# Designing a minibinder for a CHC2 zinc finger

How can a binder cover a greasy patch that is ringed with charges? This site, on a CHC2 zinc finger from Nitrosomonadaceae, sets leucine, isoleucine and tyrosine among arginines and aspartates. Burying the nonpolar groups is generally favorable, while taking water from the charged ones has a cost.

Target sequence: MNATMRLLQDIKAYLSPRDFYRIELPTMASPRGDDWVNGGLCPFHADRHPGSYYVNLKTGAFCCFSCDANGGDIVSFLQLRDGLSFREALRKLADEWGV

Starting binder: GELAEIIRKVLRNRLKRWLAESDPEARRDIIRRVAELFEDLREDARDDPDIGLREIAEQGYRLARAAAGRGDLTPEEAGELGRLIERLARVQ

Predicted starting complex, target first:
Amino acid sequence: MNATMRLLQDIKAYLSPRDFYRIELPTMASPRGDDWVNGGLCPFHADRHPGSYYVNLKTGAFCCFSCDANGGDIVSFLQLRDGLSFREALRKLADEWGV
Amino acid sequence: GELAEIIRKVLRNRLKRWLAESDPEARRDIIRRVAELFEDLREDARDDPDIGLREIAEQGYRLARAAAGRGDLTPEEAGELGRLIERLARVQ
Repeated sequence: MNATMRLLQDIKAYLSPRDFYRIELPTMASPRGDDWVNGGLCPFHADRHPGSYYVNLKTGAFCCFSCDANGGDIVSFLQLRDGLSFREALRKLADEWGV
Repeated sequence: GELAEIIRKVLRNRLKRWLAESDPEARRDIIRRVAELFEDLREDARDDPDIGLREIAEQGYRLARAAAGRGDLTPEEAGELGRLIERLARVQ
């Protein structure tokens, strides 16, 4: 396994998607589960009605059924939301989340 | 370079977590993950022209692997690891 993929695995071991999304999705209600939940208003389009955007609190995956924004983990989320490269997203997680 | 700096930050964060962690199993898990990261860095650095990176990766791998095998990191080893991690800031 190369060091970049090892970095990804290591960061994920120390930062739960639940904690990450609780902070990064301010319109998400306090979820009572650890799998797919309603993520509140979609951050990827001008969403006015919660109901189409979902996040997985175990894996970090996300999907919007309205605008088709999707990804497999919180790194993909940062890349899409913030326009970051893979390494820029890793740096952001290391700096801002101490992970 | 950029990758070395990211690795430095992550490893520094792991050492900080280890120093603050009281659960023996969690401490052992942190050491194991640090050893895995150095192992992969050592393999990636094998052909890297930066001799400093190769030396840091080799020393970090040897230290972390030994600590992971014991499941423990002595205060002297923690100090040595910290100094080694910060040397990544000078890697070009």

The 92-residue binder meets the target with its first two helices. Every structure and binding verdict here comes from computation rather than experiment. Each step makes substitutions in the template, the best design so far, and is compared with it.

## 1. What do I7M and L41A do together?

They are predicted to destabilize the complex severely. In the template, binder Ile7 rests against target Leu7, while binder Leu41 grazes target Ala3. The variant has no reliable docked structure. A more flexible side chain and a smaller one may loosen the packing, but either could be responsible.

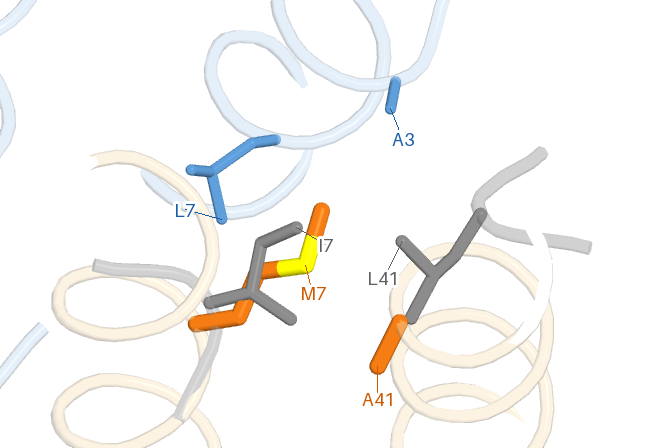
I7M and L41A near target Ala3 and Leu7, with old side chains gray, new ones orange and target residues blue. Here and below, any dashes link polar atoms that lie close in one sampled model; the text counts only contacts that most of the models share.

## 2. Does I30L make a difference?

Computed binding goes down. Ile30, in the binder's second helix, lies against target Tyr14, whereas leucine makes no lasting contact here. Binder Val10 also trades target Ile11 for Val99, and binder Arg14 stops packing on that valine. The two side chains are isomers, so shape probably matters. Ile30 stays.

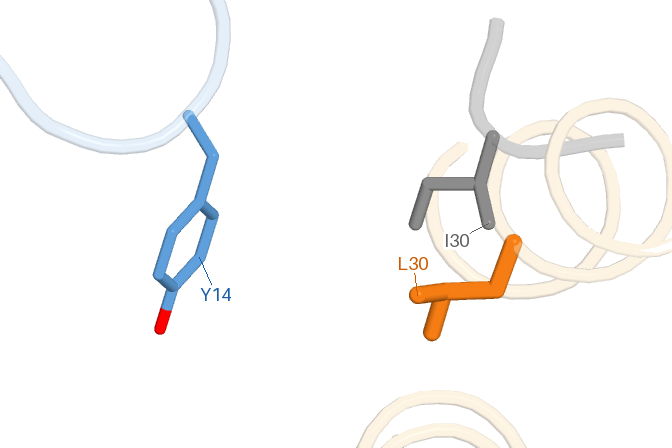
I30L beside target Tyr14.

## 3. How does A35K fare?

It is predicted to boost binding, and it enters the template. Neither alanine nor lysine at this second-helix position touches the target steadily. Elsewhere, binder Ile6 reaches target Leu7 and binder Leu41 meets target Ala3. The effect seems indirect, and the contacts do not reveal its cause.

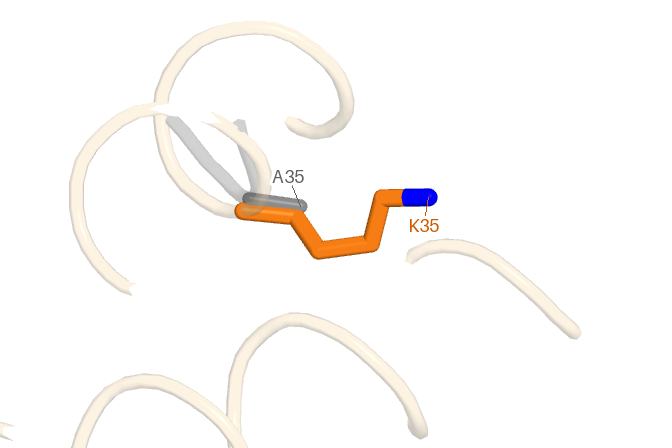
A35K, with no target residue near enough to draw.

## 4. What follows from N13S and L37M?

Predicted affinity is far lower, with no dependable binding arrangement. Binder Asn13 hydrogen-bonds to the backbone of target Ala94 and touches Gly98 and Val99, while binder Leu37 covers target Arg6 and Leu7. Serine may be too short for that bond, or methionine may fit poorly. Both are dropped.

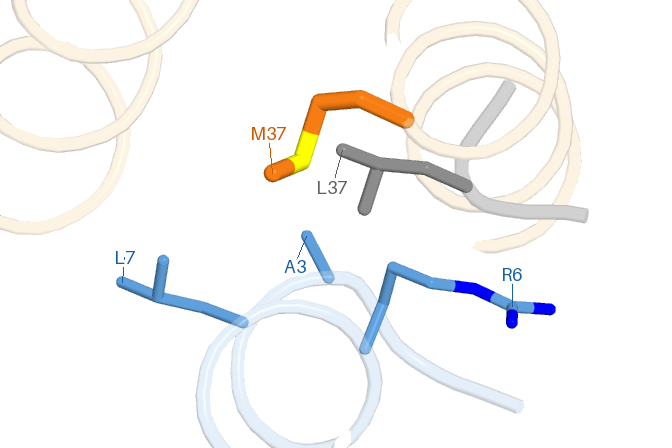
L37M near target Ala3, Arg6 and Leu7.

## 5. What about N13D with R17K?

Computed binding falls sharply, and the model cannot place the binder with confidence. Aspartate resembles binder Asn13 but lacks its hydrogen-bond-donating amide, which may matter beside the backbone of target Ala94. Lysine also replaces binder Arg17, which leans on target Tyr14. The two effects cannot be separated, and the template is unchanged.

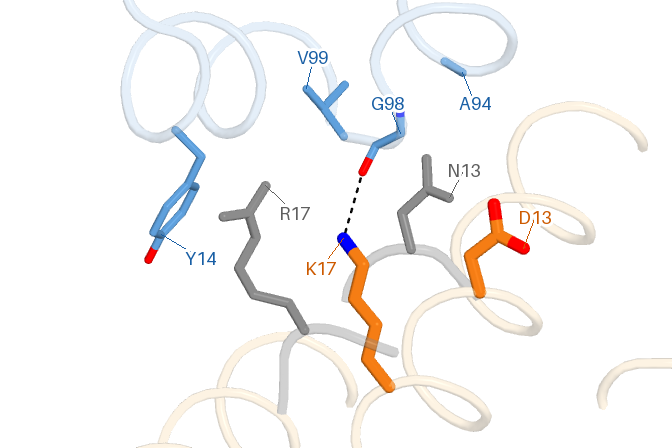
N13D and R17K near target Tyr14, Ala94, Gly98 and Val99.

## 6. Where do E2Q and R14W lead?

The pair is predicted to diminish binding greatly, leaving the docking uncertain. Binder Glu2 lies against target Arg87. Binder Arg14 forms a salt bridge with target Asp10, touches Tyr14 and Val99, and hydrogen-bonds to the Val99 backbone. Each substitution removes a charge near an opposite one, which plausibly costs attraction. Neither is kept.

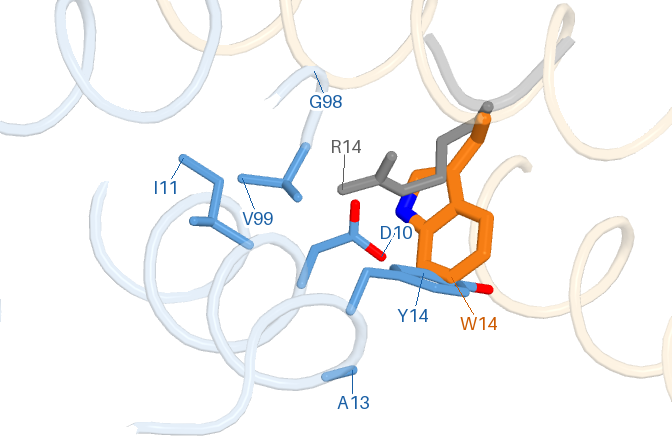
R14W laid onto the template's pose, among target Asp10, Ile11, Tyr14 and Val99.

## 7. What is the effect of D29K?

Predicted affinity drops steeply, and no trustworthy complex emerges. Binder Asp29 only brushes target Tyr14, so its contacts do not explain the loss. Reversing its charge might disturb the binder's own second helix. The aspartate remains.

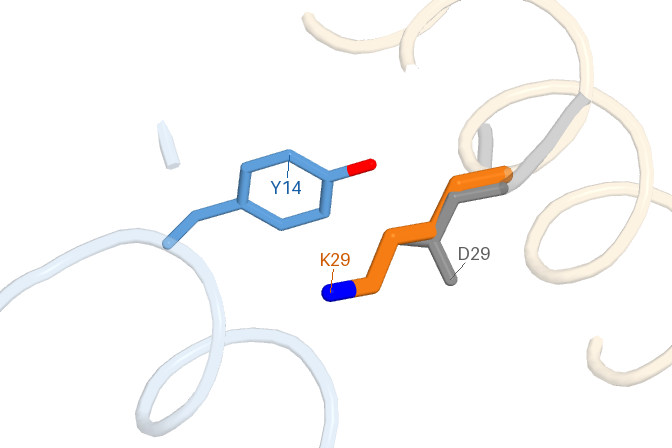
D29K near target Tyr14.

## 8. How do V10W and D40E change things?

They are predicted to destabilize the complex badly, with no settled placement of the binder. Binder Val10 nestles against target Leu7 and Ile11, where tryptophan probably lacks room. Binder Asp40 sits by the target's first residues and pairs with its Arg6, an arrangement that the longer glutamate could upset. Both originals stay.

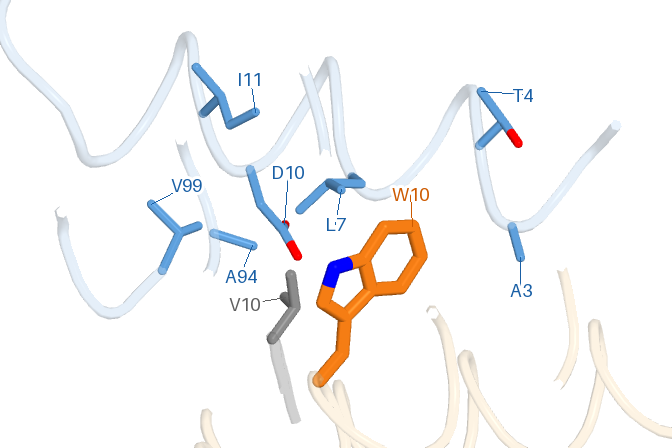
V10W among target Leu7, Asp10, Ile11, Ala94 and Val99.

## 9. What comes of E5G and K9Q?

Computed binding goes down, so the template stands. Binder position 5 hardly touches target Arg91 before or after, though glycine tends to weaken helices. Binder Lys9 forms a salt bridge with target Asp95, despite the like charge of target Arg91 nearby, whereas glutamine simply rests on target Ala94. Binder Arg33 gains a bridge to target Asp10, but binder Val10 and Arg14 lose some packing. The lost bridge and the glycine are both plausible causes.

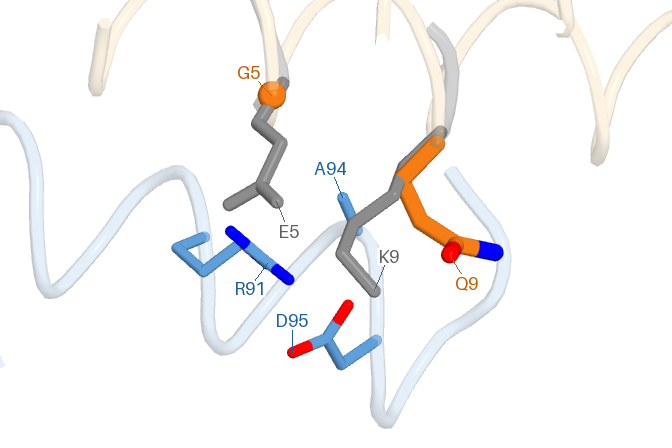
K9Q and E5G near target Arg91, Ala94 and Asp95.

## 10. How does the complex respond to R17M and E36L?

Predicted affinity is higher, and both join the template. Binder Met17 keeps the arginine's contact with target Tyr14 and adds Val99. Binder Leu36 gives up the glutamate's salt bridge to target Arg6 but still lies against that residue. Nearby, binder Asp44 gains packing while binder Arg33 and Asp40 lose some. Nonpolar cover may suit these spots, since even arginine has a greasy stem, but the credit belongs to the pair.

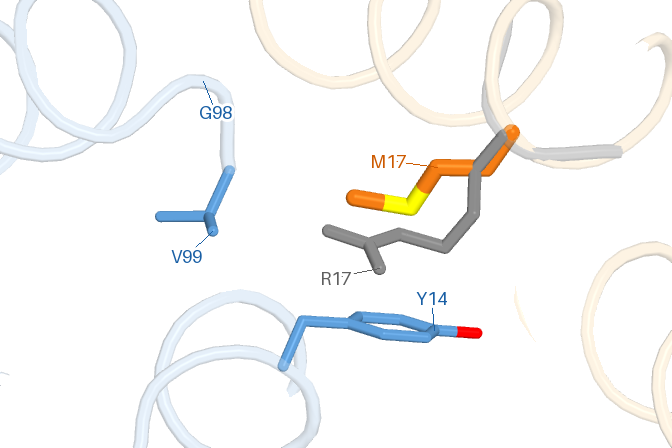
R17M beside target Tyr14, Gly98 and Val99.

## 11. What happens with L37Y?

This substitution is predicted to diminish binding drastically, and the docked structure becomes unreliable. Binder Leu37 fits against target Arg6 and Leu7, and a rigid ring with a polar tip is probably too bulky there. It is not carried forward.

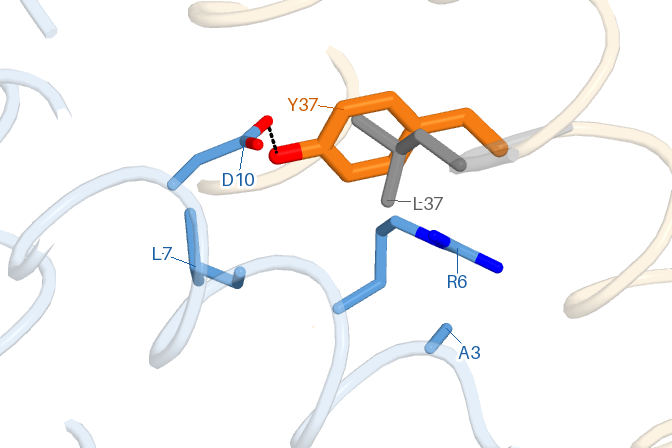
L37Y near target Ala3, Arg6, Leu7 and Asp10.

## 12. What do I6L and L37I bring?

Together they are predicted to stabilize the complex, giving a new template. Binder Leu6 retains contact with target Leu7, Arg87 and Arg91 and adds Leu90. Binder Ile37 still covers target Arg6 and Leu7 and now touches Asp10. Moving a branch without changing size appears to improve the fit, though neither substitution is tested alone.

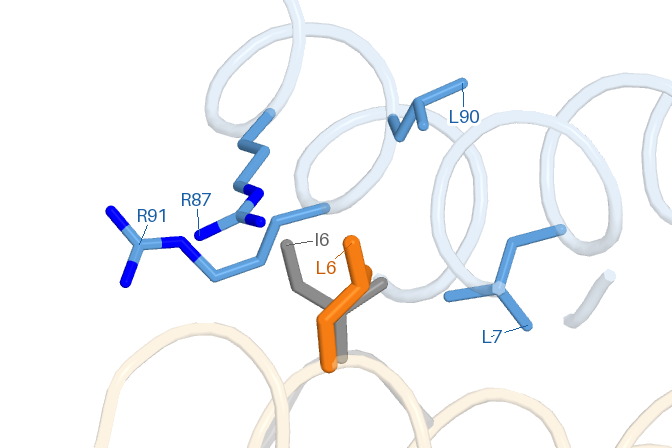
I6L against target Leu7, Arg87, Leu90 and Arg91.

## 13. What is the result of L3I and R14E?

Computed binding plunges, with no convincing docked model. Binder Leu3 leans on target Arg87, and isoleucine alters that surface. Glutamate in place of binder Arg14 would face target Asp10 with a like charge and could not donate a hydrogen bond to the Val99 backbone. As in step 6, losing this arginine is a likely but unisolated cause. The template holds.

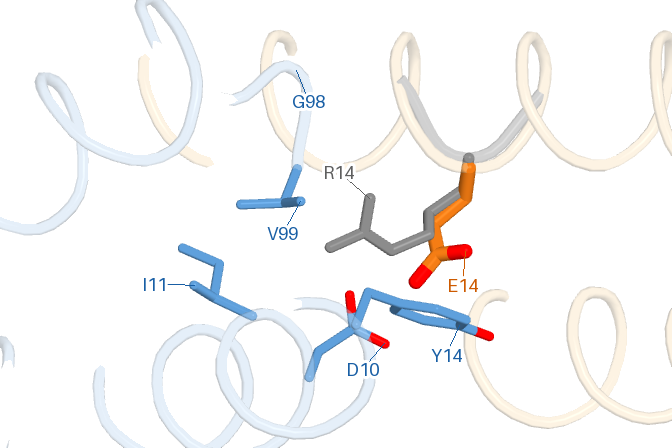
R14E laid onto the template's pose, near target Asp10, Tyr14 and Val99.

## 14. How do I7V and D40K play out?

Predicted affinity is much lower, and the binder's position is uncertain. Valine shortens binder Ile7 where it meets target Leu7. Binder Asp40 touches target Met1 and pairs with Arg6, which would probably repel lysine. Either change could do the damage, and both are discarded.

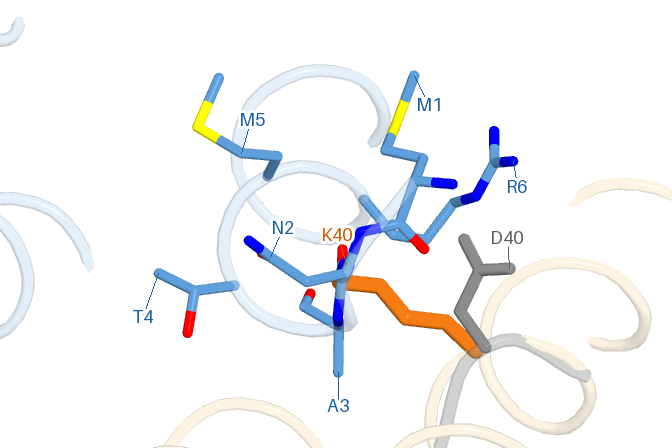
D40K laid onto the template's pose, near target Met1, Asn2, Ala3 and Arg6.

## 15. What does I7L do alongside I30L?

The combination is predicted to destabilize the complex strongly and is set aside. Yet the new leucines still touch target Leu7 and Tyr14, respectively. Binder Leu6 loses target Arg87, binder Glu2 nears the like charge of target Glu88, and binder Arg33 gains a hydrogen bond to target Tyr14. These shifts explain the drop only partly. Since I30L also lowers computed binding in step 2, merely touching the tyrosine seems insufficient.

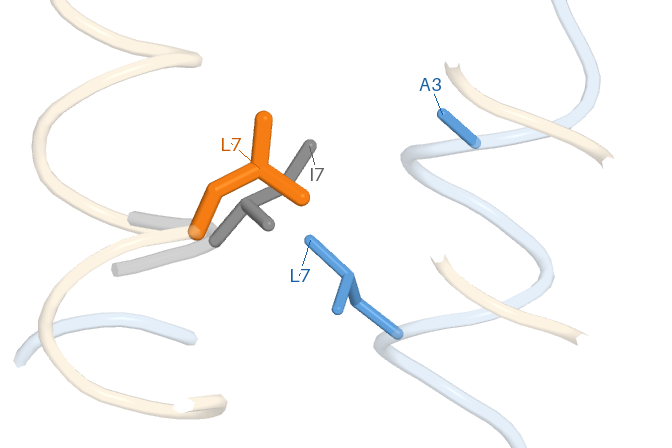
I7L near target Ala3 and Leu7.

## 16. What do V10S and L41D produce?

Computed binding goes down a long way, without a credible docked arrangement. Binder Val10 covers target Leu7 and Ile11, and binder Leu41 skims target Ala3. Putting polar groups at these nonpolar spots may sacrifice packing, at the interface or within the binder. Neither is adopted.

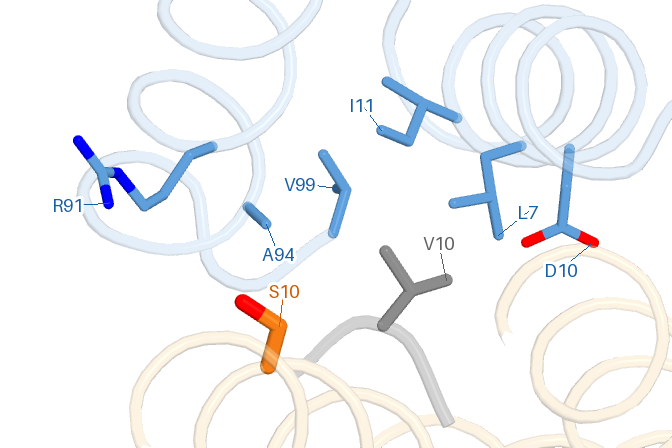
V10S laid onto the template's pose, near target Leu7, Ile11, Ala94 and Val99.

## What does this target want from a binder?

The best design is the template from step 12, carrying I6L, R17M, A35K, E36L and L37I. Its predicted binding is far better than the start's, and its interface is modelled with confidence.

Final binder: GELAELIRKVLRNRLKMWLAESDPEARRDIIRRVKLIFEDLREDARDDPDIGLREIAEQGYRLARAAAGRGDLTPEEAGELGRLIERLARVQ

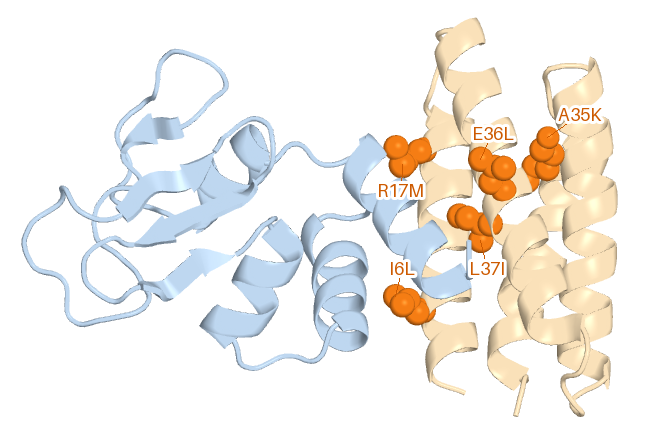
The whole final complex, with the target pale blue, the binder pale orange and the side chains that differ from the start as orange spheres.

The predictions favor compact nonpolar side chains around target Leu7, supplied by binder Leu6, Ile7, Val10 and Ile37. Binder Met17 and Ile30 cover target Tyr14, while binder Leu3 and Leu36 lie against target Arg87 and Arg6.

Around that core, they favor matched charges: binder Glu2 with target Arg87, binder Lys9 with target Asp95, binder Arg14 with target Asp10, and binder Asp40 with target Arg6. Binder Asn13, Arg14 and Asp44 add hydrogen bonds to the target backbone at Ala94, Val99 and Ala3. Binder Lys35 and Asp29 are also preferred, despite little or no contact.

On single-substitution evidence, the predictions disfavor tyrosine at binder position 37, leucine at 30 and lysine at 29. Paired substitutions suggest, less firmly, avoiding bulky or polar residues at 10, reversed charges at 14 and 40, and replacements for binder Ile7 or Asn13.